The target is a gamma-glutamylcyclotransferase family protein from Tylenchina: MTYERHLVFLYGTLKTGEPNHHVLNNPDTGVHELIGIGHTIEKFTLVIATQFNIPFLLNEPGKGHQITGEIYSVDEKKLAELDRLEDYPNLYKREKHSIKMINDEVLHAWIYLLPIWSEEIVQTASAPLQIYNSNGPHGRVLEKTKILEIMERENLNLFQLIKGTQEI

The starting binder is a nanobody: QVQLVESGGGLVQAGGSLRLSCAASGISLSNYDMGWYRQAPGKERELVAGILSYGDPTYYADSVKGRFTISRDNAKNTVYLQMNSLKPEDTAVYYCAAINPSTFRVAYWGQGTQVTVSS

This is the structural model for those sequences.
Amino acid sequence: MTYERHLVFLYGTLKTGEPNHHVLNNPDTGVHELIGIGHTIEKFTLVIATQFNIPFLLNEPGKGHQITGEIYSVDEKKLAELDRLEDYPNLYKREKHSIKMINDEVLHAWIYLLPIWSEEIVQTASAPLQIYNSNGPHGRVLEKTKILEIMERENLNLFQLIKGTQEI
Amino acid sequence: QVQLVESGGGLVQAGGSLRLSCAASGISLSNYDMGWYRQAPGKERELVAGILSYGDPTYYADSVKGRFTISRDNAKNTVYLQMNSLKPEDTAVYYCAAINPSTFRVAYWGQGTQVTVSS
Repeated sequence: MTYERHLVFLYGTLKTGEPNHHVLNNPDTGVHELIGIGHTIEKFTLVIATQFNIPFLLNEPGKGHQITGEIYSVDEKKLAELDRLEDYPNLYKREKHSIKMINDEVLHAWIYLLPIWSEEIVQTASAPLQIYNSNGPHGRVLEKTKILEIMERENLNLFQLIKGTQEI
Repeated sequence: QVQLVESGGGLVQAGGSLRLSCAASGISLSNYDMGWYRQAPGKERELVAGILSYGDPTYYADSVKGRFTISRDNAKNTVYLQMNSLKPEDTAVYYCAAINPSTFRVAYWGQGTQVTVSS
């Protein structure tokens, strides 16, 4: 049994009540524990972008807002699964950043950040957000079945759409 | 190592039925959106049916709606495609695909199983 635990800050579709939370909950892919809610000490740009309404946390420190999210303790197996889900290191990067918890404790947690983004992201981005909820007041609902339909109909390469380059 | 292994293909007369299975190892299928793609000779690979990683939502191409049904059994780590009322136009190699639910890329492909529908 591995003792190594990692703190991960989740701000998007993996949060409690969000569309991909079941990936975090899946016991076949490791263990997790919700530590609590907090916000990043550093500012970042969190937007909903593309026609698919996907949340992105852009690696623009000092811009945008302090981001509200959830901190989880995860084992090595779960961290590997999250890396796979986020296509780290090809699509996202992860860095440790300071998170101020509701109880004023400061924790250091991994955050997945988009390091490079296309003009499509810029042209379609929402106003910067402090917190993401898929059904929030932004009017940009992520509808996965519609995404599958559009991707097939238009033969889209989502990696290229997000980053503006082909995969290496 | 991740493997997706399709089975259940073969030769069938028009109007017949086949059920395809895709058994996964090395991943938990409940973490992936799953798709069945097909590729006919001289054509590009196309998605014919999909099922989301959470809940019941499914997708079907117009050419197969009402005839094909995708389902999954997470306890068996297996996804199925029930194909009814088969037509010669359904002749193709059918591929199982595990689709990353965050990036919507196909993360893993199966090797494919041939379906041949004779008139």

Numbering runs sequentially along each chain, without an antibody scheme. All structures and outcomes here are computational predictions, not measurements.

On one side of the site, the binder's CDR1 and CDR2 meet the target's His22, Val23 and Asn26. CDR3 lies along target Arg84 to Asp87 and sets Phe104 against a hydrophobic patch, while CDR2 and the framework contact the target helix running from Lys144 to Glu152. Each trial mutates the incumbent, the best design so far.

## Trial 1

The Asn31Arg, Tyr54Lys and Ile99Val variant is predicted to bind less strongly than the incumbent. In CDR1, Asn31 hydrogen-bonds to target Asn26, Thr29 and Glu81. Arginine trades these bonds for a salt bridge to Glu81 and a backbone bond to target Arg84, whose like charge now sits close by. Binder Ser28 also loses its bond to Asn26, while positions 54 and 99 keep their partners. The disturbed CDR1 network is a plausible cause, though no mutation is isolated.

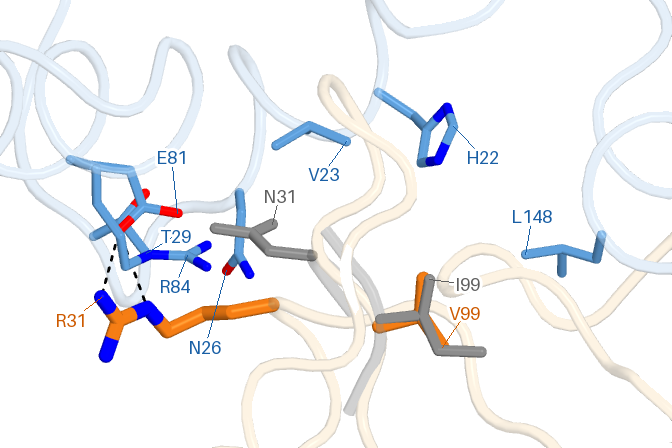
Asn31Arg and Ile99Val with target Asn26, Glu81, Arg84 and Leu148; old side chains are gray, new ones orange and target residues blue. The close-ups each come from a single predicted structure, whose polar contacts are dashed; the description keeps to bonds found in a majority of the models.

## Trial 2

Pro57Met alters CDR2, and the modelled grip stays about as it was. Proline only grazes target Thr145, and methionine merely brushes Thr145 and Glu143, so its extra length seems to buy little.

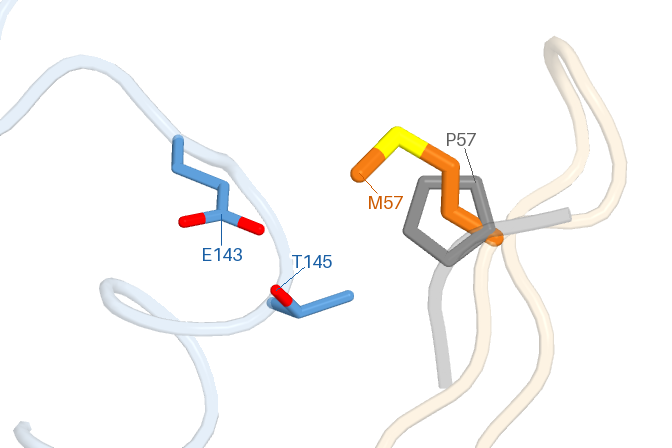
Pro57Met beside target Glu143 and Thr145.

## Trial 3

With Asn31His, Ser53Phe and Phe104Met, predicted affinity sinks far below the incumbent's. The variant cannot be placed reliably, so only the old contacts guide us. Asn31 holds its polar network, Ser53 hydrogen-bonds to target His22, and Phe104 rests against target Ile54, Lys144, Ile147, Met151 and Leu158. All three CDRs change at once, and any of them could be responsible.

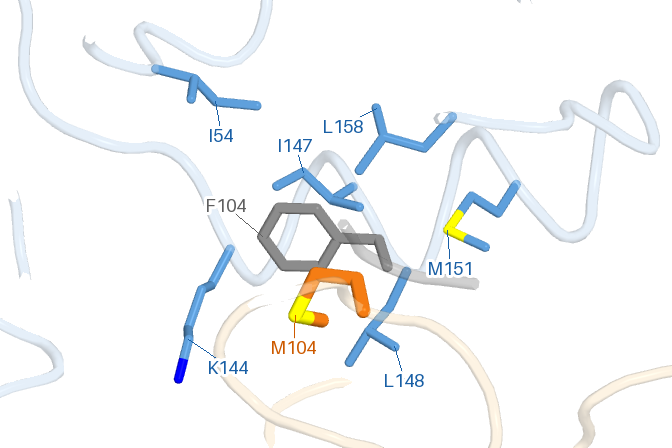
Phe104Met among target Ile54, Ile147, Met151 and Leu158.

## Trial 4

Ser102Thr, in CDR3, is computed to be affinity-neutral. Serine lies against target Leu85, whereas threonine bonds to that residue's backbone and touches target Asn20. Binder Pro101 gains a backbone bond to target Lys144, yet one small hydroxyl side chain apparently serves as well as the other.

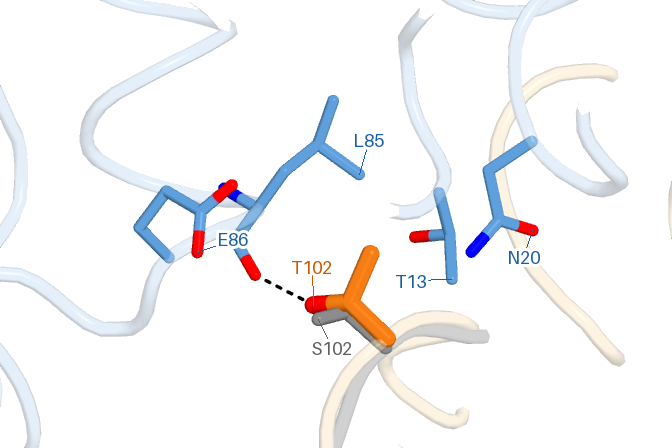
Ser102Thr near target Asn20, Leu85 and Glu86.

## Trial 5

The Asn31Ser variant is expected to bind about as strongly as the incumbent. Serine keeps the hydrogen bond to target Asn26 but no longer bonds to Thr29 or Glu81. Either those bonds matter little, or gains elsewhere, such as binder Phe104 meeting target Leu148, offset them.

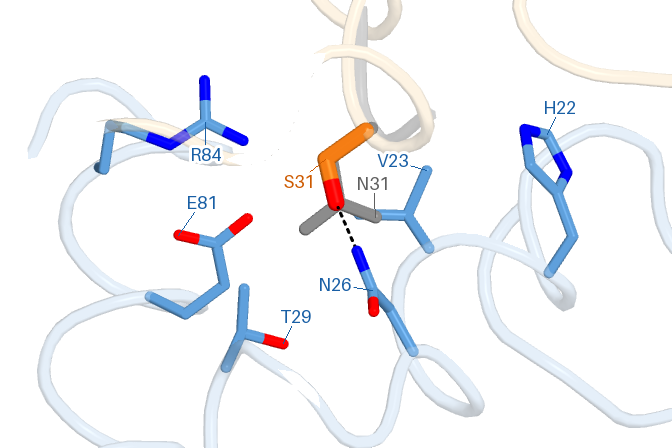
Asn31Ser with target Asn26, Thr29 and Glu81.

## Trial 6

Tyr59Val leaves the predicted grip essentially unchanged. Both side chains lean on target Glu149 from CDR2, which suggests that this contact needs no aromatic ring.

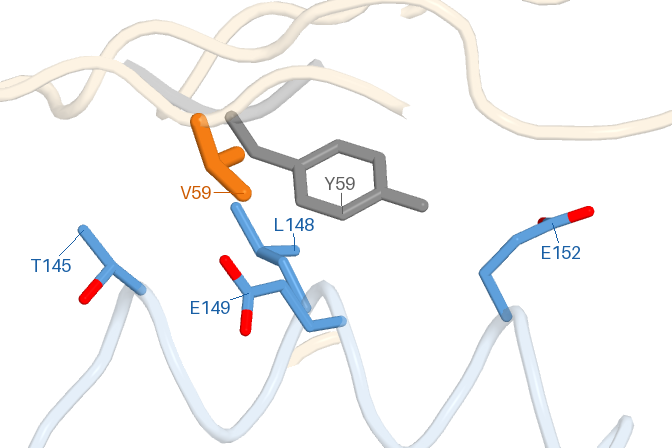
Tyr59Val facing target Leu148, Glu149 and Glu152.

## Trial 7

With Asp33Gly, Tyr59Phe and Ser102Tyr, computed affinity falls far below the incumbent's. Gly33 gives up a glancing contact with target Lys144, but Phe59 spreads across target Leu148, Glu149 and Glu152, and Tyr102 exchanges target Leu85 for Leu14, Glu86 and Tyr92. These contacts do not readily explain the loss. Glycine may loosen CDR1, or the rigid tyrosine may fit awkwardly.

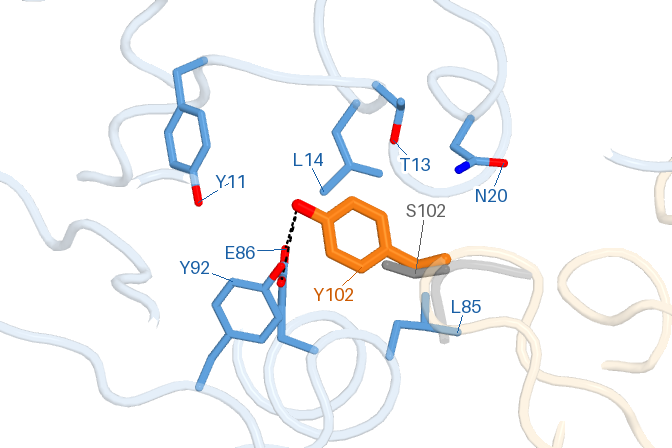
Ser102Tyr among target Leu14, Leu85, Glu86 and Tyr92.

## Trial 8

Ser53Lys is predicted to reduce affinity sharply. This CDR2 serine both touches and hydrogen-bonds to target His22. No trustworthy binding geometry emerges with lysine, so I can only infer that a long, charged chain does not fit there, perhaps also because target Lys144 is nearby.

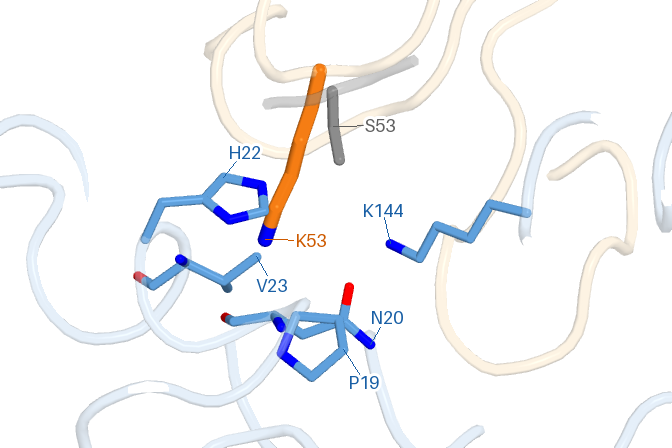
Ser53Lys laid onto the earlier design's pose, near target Asn20, His22 and Lys144.

## Trial 9

The Ser30Tyr variant is predicted to bind more strongly, and it replaces the starting design as the incumbent. In CDR1, serine offers a hydrogen bond to target Asn26, while tyrosine packs against both His22 and Asn26. Covering that surface with a ring seems worth more than the bond, which must compete with water.

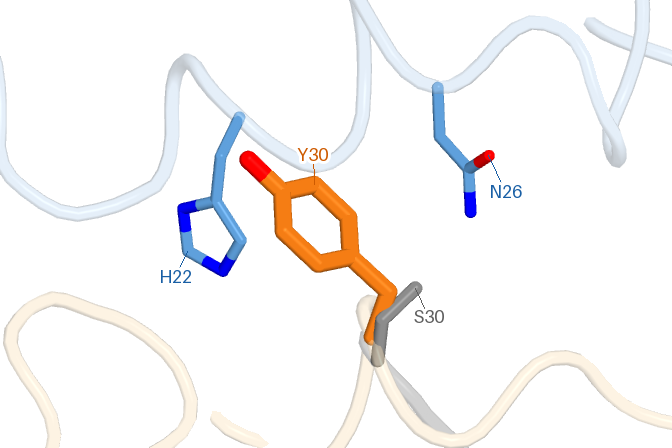
Ser30Tyr beside target His22 and Asn26.

## Trial 10

Ser102Arg tightens the modelled grip and is carried forward. Where serine packs only against target Leu85, arginine also lies along Tyr92, forms a salt bridge with Glu86, and hydrogen-bonds to Tyr92 and the Pro55 backbone. Binder Phe104 loses its packing with target Leu158. Since threonine brings no gain here, reach and a positive, hydrogen-donating tip probably make the difference.

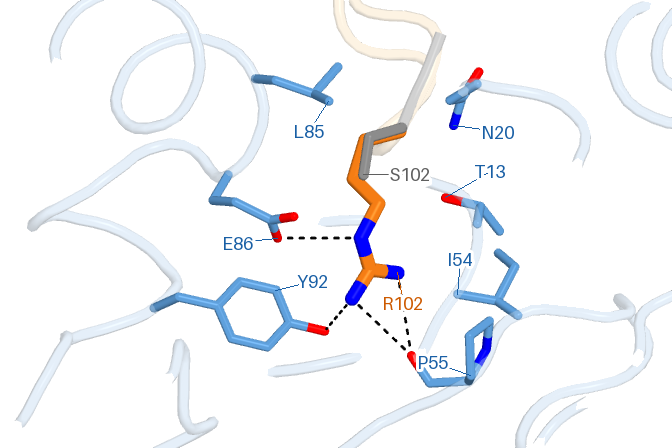
Ser102Arg among target Pro55, Leu85, Glu86 and Tyr92.

## Trial 11

With Asp33Ser, Tyr54Met and Tyr59Lys, expected affinity stays roughly level with the incumbent's. Ser33 grazes target Met151 instead of Lys144, and Met54 keeps the contact with target His22. Lys59 leaves target Glu149 for Leu148 and a salt bridge to Glu152. In the binder's framework, Tyr37 gains a bond to the Met151 backbone, but Leu47 loses its bond to Glu152. Gains and losses may simply cancel.

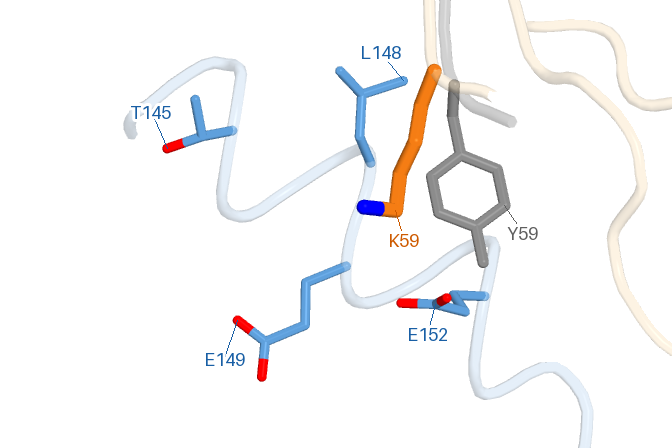
Tyr59Lys facing target Leu148, Glu149 and Glu152.

## Trial 12

Thr103Val is an affinity-neutral mutation in the prediction. This CDR3 threonine skims target Leu85, Asp87, Leu91 and Leu158. Valine, similar in shape but nonpolar, settles against Leu91, apparently too small a change to matter.

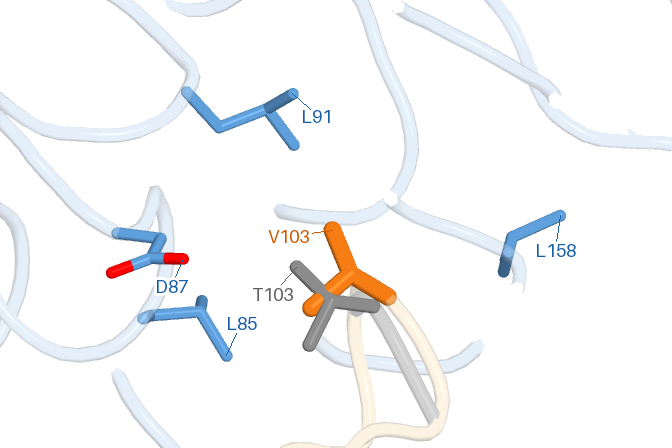
Thr103Val near target Leu85, Asp87, Leu91 and Leu158.

## Trial 13

The Ser28Gly variant is predicted to bind far less strongly than the incumbent. Glycine loses serine's hydrogen bond to target Asn26, and binder Asn31 loses its bond to target Thr29. That second bond also disappears in trials 5 and 11 at no net cost, so the missing hydroxyl or a floppier CDR1 is the likelier cause.

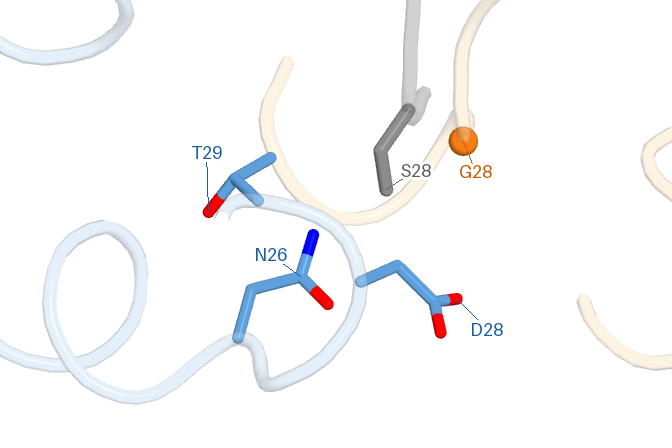
Ser28Gly beside target Asn26, Asp28 and Thr29.

## Trial 14

Tyr54Pro, Gly55Glu and Pro57Lys remodel CDR2. The computed grip tightens, and all three are kept. Pro54 still rests on target His22, and position 55 remains without a stable partner. Lys57 turns a faint touch on target Thr145 into packing and forms a salt bridge with target Glu143. Binder Asp33 now pairs with target Lys144, and binder Pro101 gains a backbone bond to target Asn20. Methionine's lack of effect at 57 points toward charge, but moving the proline could also reshape the loop, so the credit stays with the set.

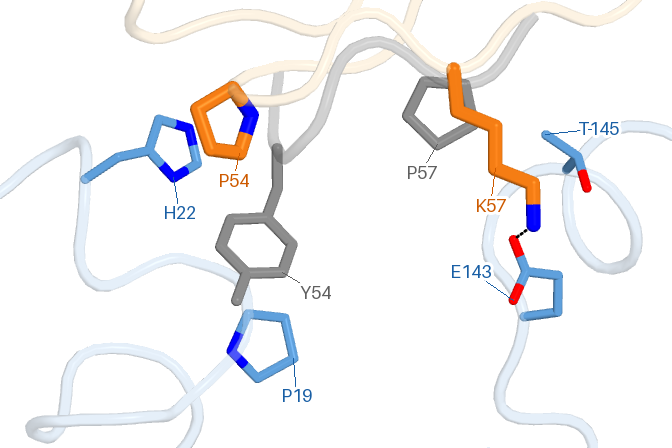
Tyr54Pro and Pro57Lys with target Pro19, His22, Glu143 and Thr145.

## Trial 15

With Tyr108His, predicted affinity stays about level, and the incumbent stands. Tyrosine, at the end of CDR3, only brushes target Arg84, and histidine makes no lasting contact. The position looks peripheral.

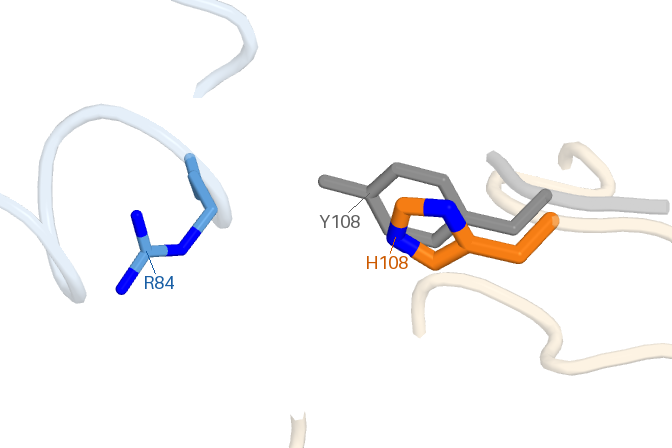
Tyr108His near target Arg84.

## The resulting design

The best design carries Ser30Tyr, Tyr54Pro, Gly55Glu, Pro57Lys and Ser102Arg. It is predicted to bind far better than the start, through a confidently modelled interface.

Its sequence is: QVQLVESGGGLVQAGGSLRLSCAASGISLYNYDMGWYRQAPGKERELVAGILSPEDKTYYADSVKGRFTISRDNAKNTVYLQMNSLKPEDTAVYYCAAINPRTFRVAYWGQGTQVTVSS

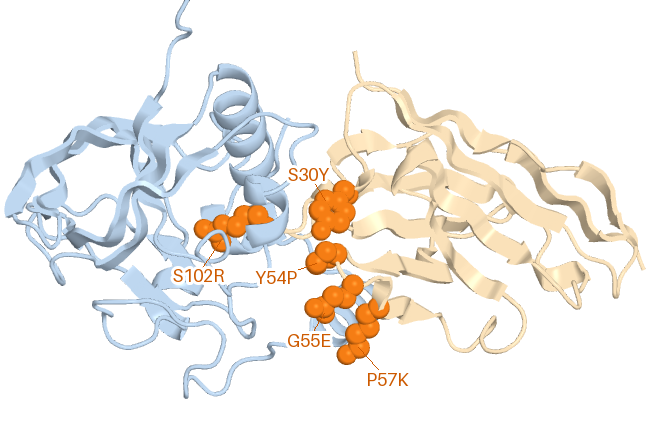
The whole final complex, with the target pale blue, the binder pale orange and side chains that differ from the start as orange spheres.

## What this target wants

The predictions favor long, positive side chains that reach the target's acids: Arg102 for Glu86 and, within the remodelled CDR2, Lys57 for Glu143. Binder Arg105 likewise pairs with target Asp87 and Glu167, and binder Phe104 covers the hydrophobic patch around Ile147 and Met151, though neither is tested alone. Around target His22 and Asn26, the favored binder has an aromatic ring at 30 and small hydrogen-bonding residues at 28, 31 and 53. Binder positions 59, 103 and 108 appear more tolerant.

The predictions argue most clearly against glycine at 28 and lysine at 53. They also caution against adding a salt bridge without checking its surroundings: the variant with Lys59 gains nothing overall, and the one with Arg31, close to target Arg84, fares worse.